User: An arginine on one helix of the J domain of the Colwellia psychrerythraea co-chaperone HscB meets several side chains of a nanobody. How do mutations in that binder fare?

Target: NYFQLFNIEVSFDVDLQQLSSSYQTLQKTVHPDKFAHASEQEQRIAVQKSAQINDAYQTLKNPLQRAEYILVQ

Starting nanobody: EVQLVESGGGQVETGGSLRLSCQASGSTFSKIDMAWFRQRPGKEREFVATIWSPGDMTTYGSSVKGRFTISRDNAKSTVYLQMNSLKPEDTAVYYCYAFLDGSESWGQGTQVTVSS

Advisor: All structures and binding effects here are computed, not measured. Numbering is sequential along each chain, not by antibody convention. The arginine is R44, in a mostly helical site. Each candidate mutates the baseline, the best binder so far.

User: Binder M57, in CDR2, rests against target Y23. What does M57N do?

Advisor: Predicted affinity falls sharply, and no reliable binding mode emerges. Asparagine is probably too short and polar to cover the aromatic ring.

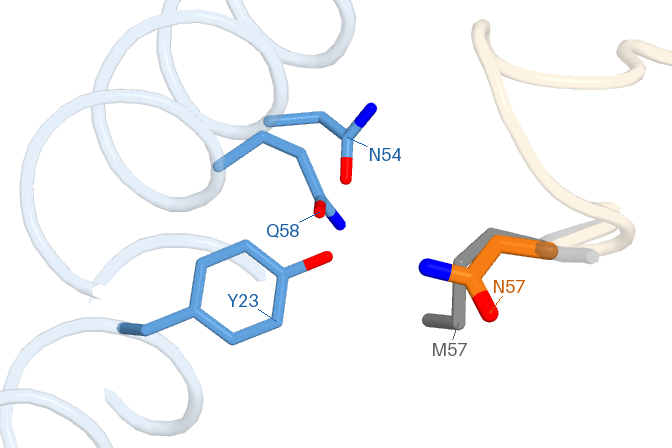
M57N near target Y23, N54 and Q58, with the old side chain gray, the new orange and the target blue. Throughout, dashed lines are the polar contacts of just the one model drawn; the text follows the consensus of the predictions, so the two can differ.

User: In CDR2, W52 lies against target S50, A51 and N54. In CDR3, E104 forms a salt bridge with target R44 and a hydrogen bond with Q48. What about W52Q with E104L?

Advisor: The calculation strongly disfavors the pair, which has no dependable placement. A broad ring and a charge vanish together, so either could be responsible.

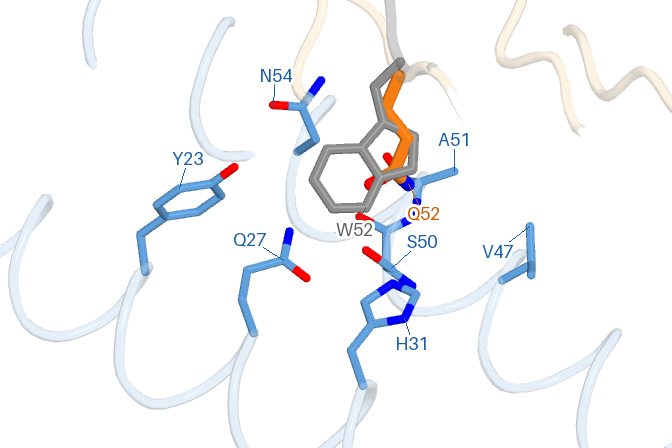
W52Q near target S50, A51 and N54.

User: The backbone of S53, in CDR2, hydrogen-bonds to target N54. And S53I?

Advisor: Predicted binding is improved, making this the baseline. The same backbone bond remains, so contacts do not explain the gain.

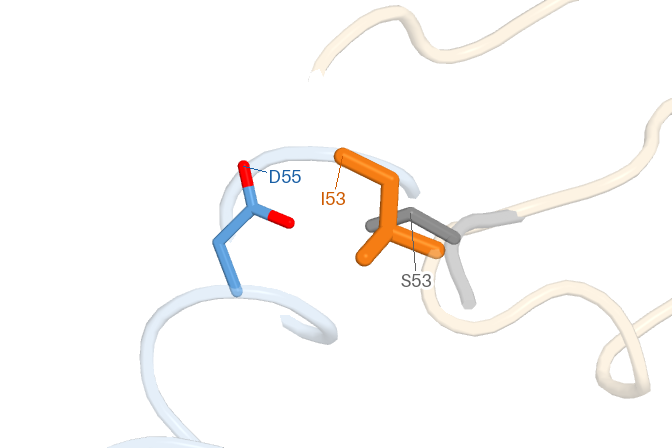
S53I beside target D55.

User: What if I53G and E104D alter the residues bonding to target N54, R44 and Q48?

Advisor: The candidate is inferior by the score. G53 has no stable contact, D104 only grazes R44 and Q48, and binder T50 leaves target V47. Glycine may loosen the loop, or aspartate may lack the reach.

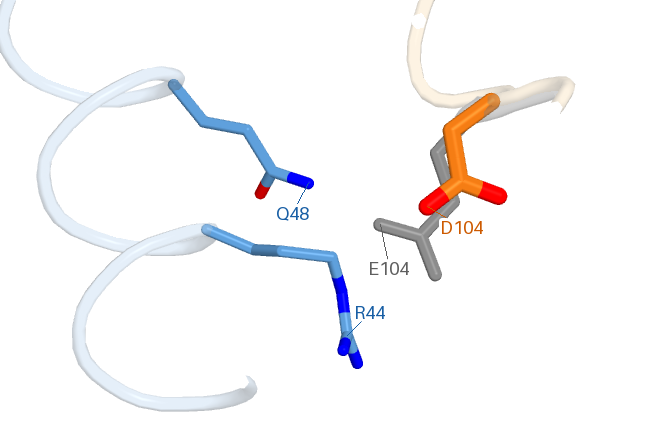
E104D with target R44 and Q48.

User: Binder D33, in CDR1, touches target A51 near the like-charged D55. Y97, in CDR3, contacts target V47 and hydrogen-bonds to Q48. How do D33E and Y97R fare?

Advisor: Predicted binding is greatly reduced, with no credible complex. Glutamate keeps the negative charge near D55, while arginine may repel target R44.

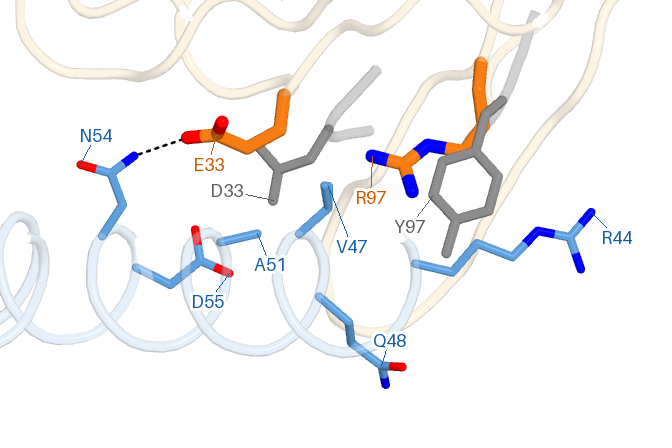
D33E and Y97R with target R44, V47, Q48, A51 and D55.

User: W52 now covers target Q27 as well as S50, A51 and N54, and E104 still holds R44 and Q48. What about W52L with E104Q?

Advisor: Predicted affinity falls steeply, and the binder's position is uncertain. Leucine offers less surface and glutamine no charge, but their effects cannot be separated.

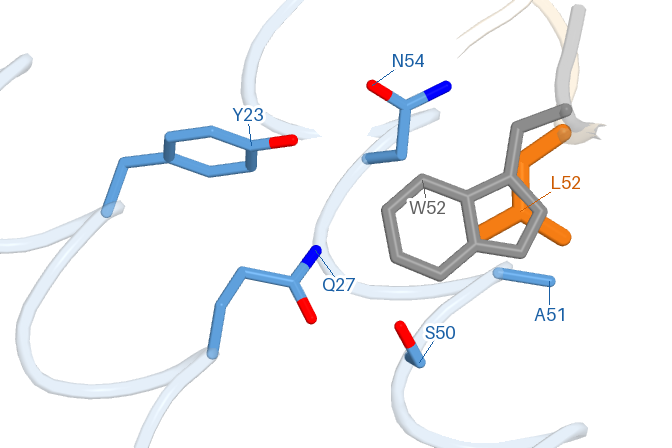
W52L near target Y23, Q27, S50, A51 and N54.

User: Suppose E104Q comes instead with I53T, at the backbone bond to target N54?

Advisor: This is far inferior by the score, again without a trustworthy structure. Losing the salt bridge is a plausible cause, though threonine may contribute.

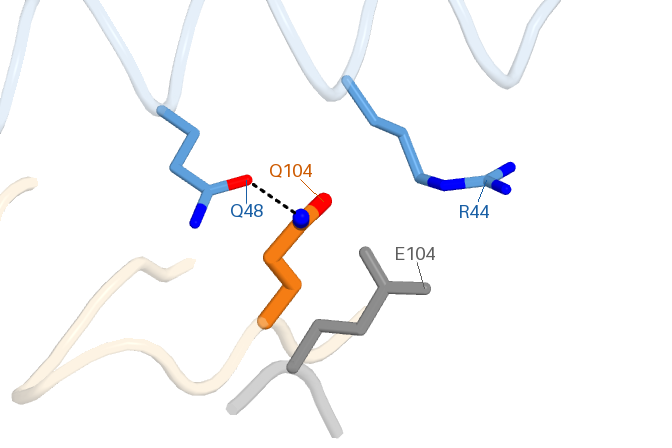
E104Q with target R44 and Q48.

User: Binder P54, in CDR2, brushes target Q58, and F99, in CDR3, leans on target Q48 and Q52. What do P54Q and F99S do?

Advisor: They are heavily disfavored by the calculation, which finds no convincing arrangement. The loop may miss proline's rigidity, or the interface may miss a hydrophobic side chain.

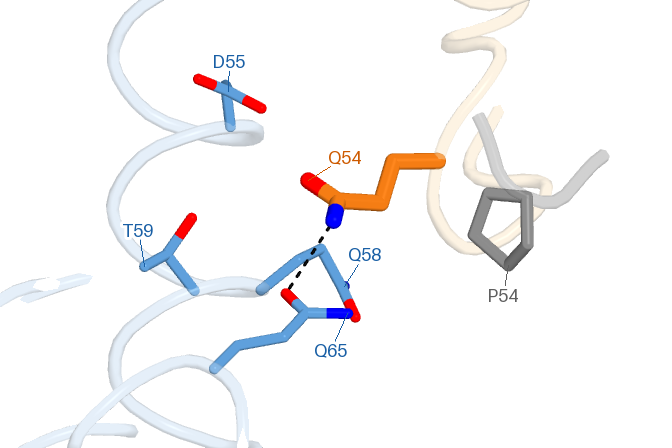
P54Q near target D55, Q58, T59 and Q65.

User: What about Y97L alone, where tyrosine meets target V47 and Q48?

Advisor: Predicted binding is much reduced, and the binder cannot be placed reliably. Leucine lacks both the ring and the hydroxyl, which probably serve V47 and Q48 respectively.

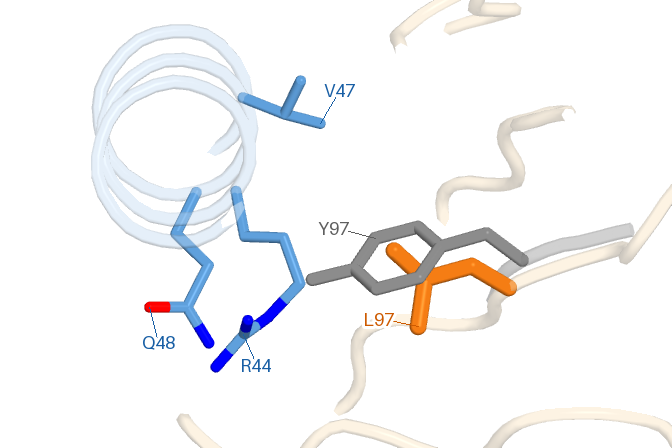
Y97L with target R44, V47 and Q48.

User: In CDR2, P54 and T59 lightly touch target Q58 and P32, respectively. How about P54Y with T59G?

Advisor: Predicted binding is essentially unchanged, and the baseline stays. The binder shifts, setting Y54 against target Y23, Q24 and Q27, while G59 skims target P32 and D33. Binder D33 trades target A51 for hydrogen bonds to S50 and N54, and framework contacts rearrange. Gains and losses seem to cancel.

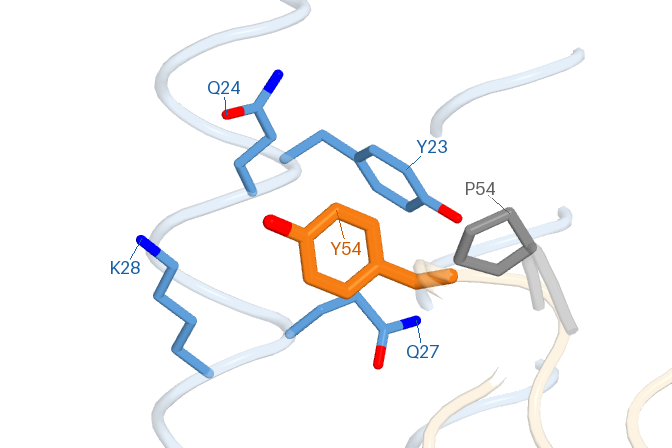
P54Y with target Y23, Q24, Q27 and K28.

User: And P54L with Y97L, replacing the residues at target Q58 and at V47 and Q48?

Advisor: Predicted affinity falls a long way, with no well-defined complex. Y97L does that alone, so this says little about P54L.

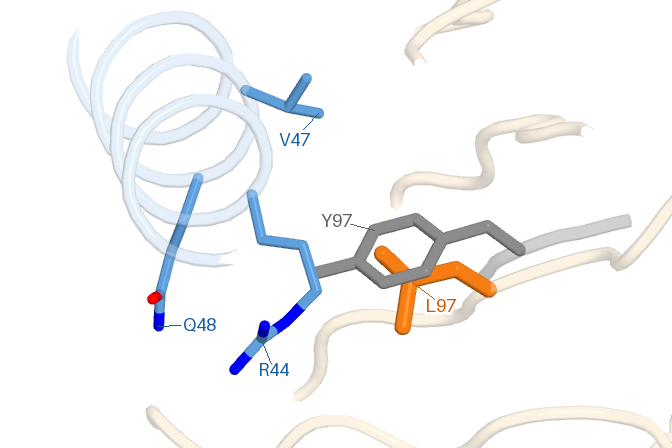
Y97L beside target R44, V47 and Q48.

User: M57 touches target Y23, and F99 touches target Q48 and Q52. What happens with M57Y and F99L?

Advisor: The calculation strongly favors them, and both enter the baseline. Y57 lies against Y23 and Q27, and L99 against V47 and Q48, while binder F47 leaves V47. A larger aromatic surface and a snugger hydrophobic fit could each help, but neither is tested alone.

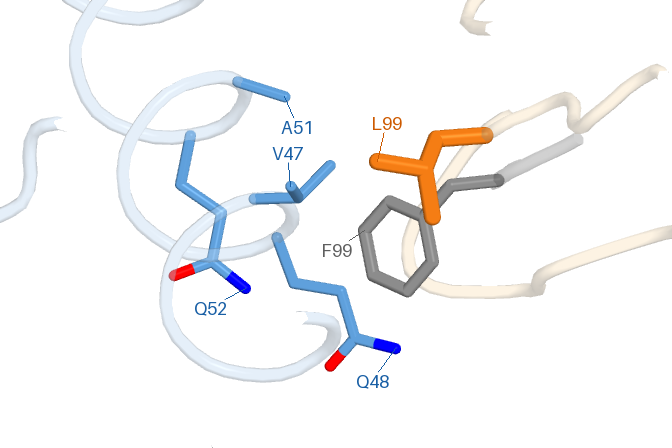
F99L with target V47, Q48, A51 and Q52.

User: P54 now sits against target Q58. What does P54V do?

Advisor: It is far inferior by the score. V54 keeps that contact and makes a backbone bond to target N54. Despite some new packing elsewhere, I53 loses its bond to N54, W52 its bond to target S50, and Y57 its contact with Y23. Proline probably keeps CDR2 in shape.

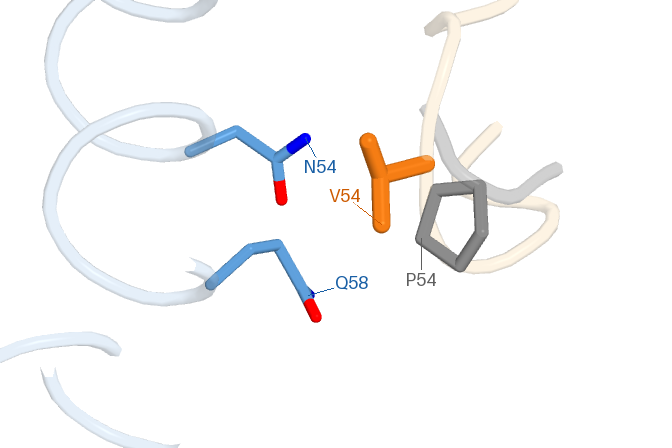
P54V with target N54 and Q58.

User: Binder D33 still touches target A51 near D55, and T50, in CDR2, grazes target V47. What about D33Q with T50S?

Advisor: Predicted affinity rises, and both are carried forward. Q33 keeps touching A51 and hydrogen-bonds to its backbone, N54 and D55, while binder S50 makes no lasting contact. F47 regains target V47, and I53 adds a backbone bond to Q58 as P54 eases away. Exchanging repulsion for hydrogen bonds is the likely benefit, though it is not isolated.

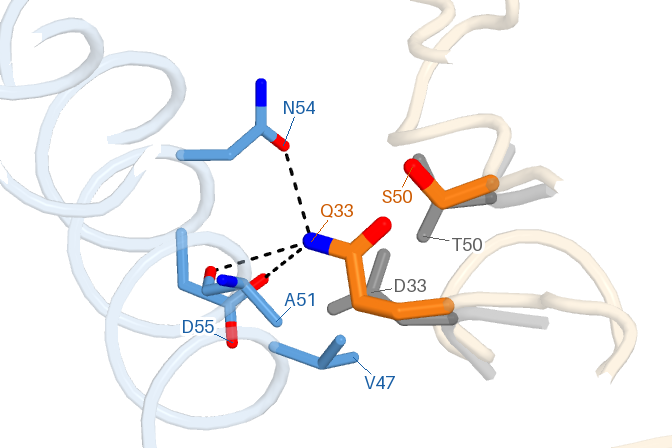
D33Q and T50S with target V47, A51, N54 and D55.

User: With P54 only just reaching target Q58, how does P54Y fare by itself?

Advisor: Predicted binding is greatly reduced. Y54 presses against Q58 and a few contacts form elsewhere, but Q33 loses all its hydrogen bonds. The bulky ring may disturb the surrounding fit. The earlier neutral result involved another baseline, T59G and a shifted binder.

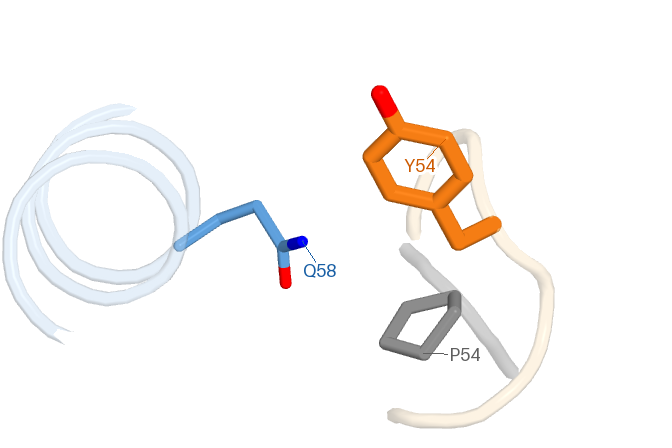
P54Y beside target Q58.

User: The I53 backbone bonds to target N54 and Q58. What about I53P?

Advisor: It is disfavored by the calculation. P53 keeps only the N54 bond, and Q33 loses its own bond to N54. Proline restricts the backbone and lacks an amide hydrogen, either of which might matter.

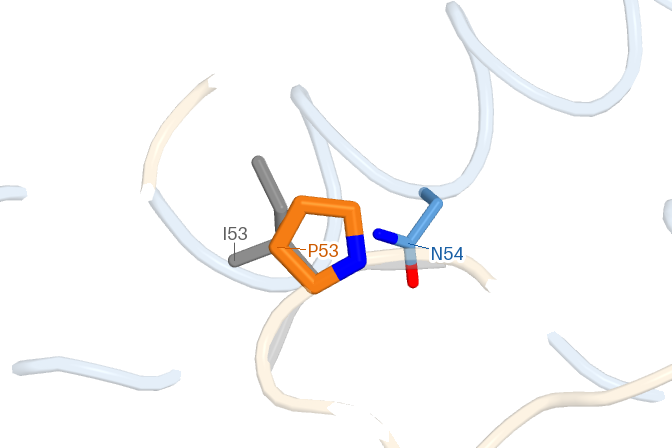
I53P beside target N54.

User: And I53L with Y97D, changing that position and the tyrosine at target V47 and Q48?

Advisor: Predicted affinity falls sharply. D97 forms a salt bridge with target R44, but the binder shifts, L53 has no consistent contact, and Q33 moves from target A51 and N54 to V47. The new charge pair apparently cannot repay those losses.

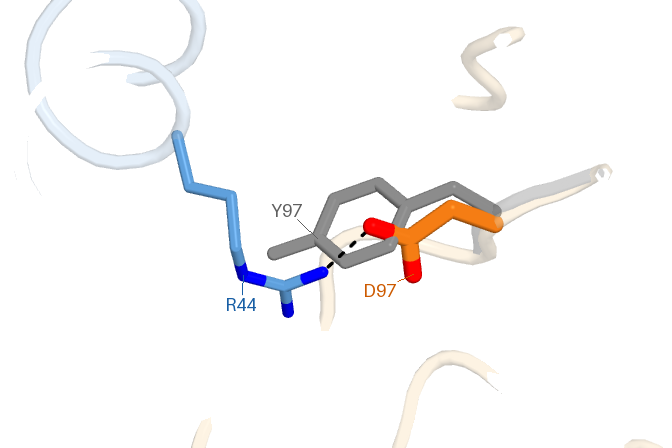
Y97D with target R44.

User: E104 still pairs with target R44 and Q48. What does E104L do alone?

Advisor: Predicted binding is severely reduced, leaving no believable complex. Leucine can form neither the salt bridge nor the hydrogen bond, which suggests that this glutamate is an anchor.

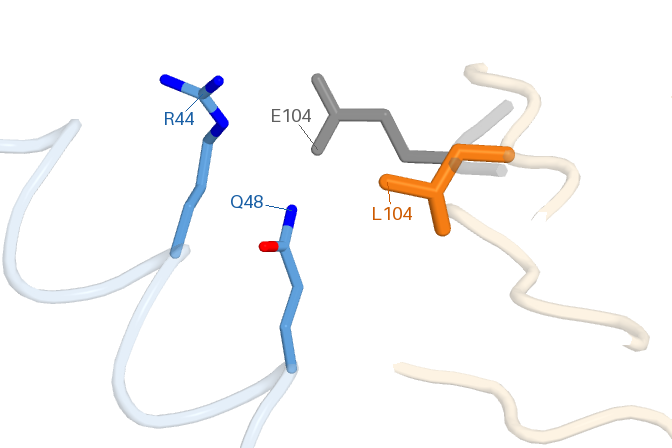
E104L with target R44 and Q48.

User: Which design is best overall?

Advisor: The one carrying D33Q, T50S, S53I, M57Y and F99L. Its predicted binding is greatly improved over the start, with a confidently modelled interface.

Final nanobody: EVQLVESGGGQVETGGSLRLSCQASGSTFSKIQMAWFRQRPGKEREFVASIWIPGDYTTYGSSVKGRFTISRDNAKSTVYLQMNSLKPEDTAVYYCYALLDGSESWGQGTQVTVSS

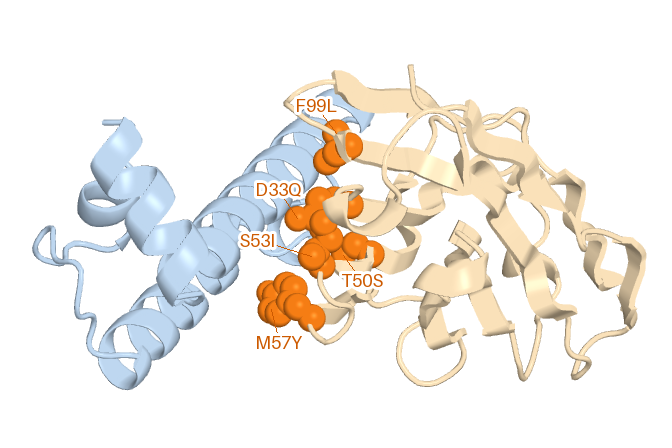
The final complex, with the target pale blue, the binder pale orange and the mutated side chains as orange spheres.

User: What does this target want from a binder?

Advisor: The predictions favor glutamate at binder position 104, reaching target R44 and Q48, and tyrosine at 97, meeting V47 and Q48. Framework F37 and W106 flank R44, while binder R45 pairs with target E40.

In CDR2, they favor isoleucine at 53, with its backbone bonded to target N54 and Q58, and proline at 54. W52 covers target V47, S50, A51 and N54, though it is never replaced alone. Paired mutations also support an aromatic at 57 against target Y23 and Q27, leucine at 99 against V47 and Q48, and a neutral amide at 33 near D55.

The calculations argue against shortening or neutralizing E104, replacing Y97, putting a small polar residue at 57, or gaining a contact at the cost of the hydrogen bonds around target N54.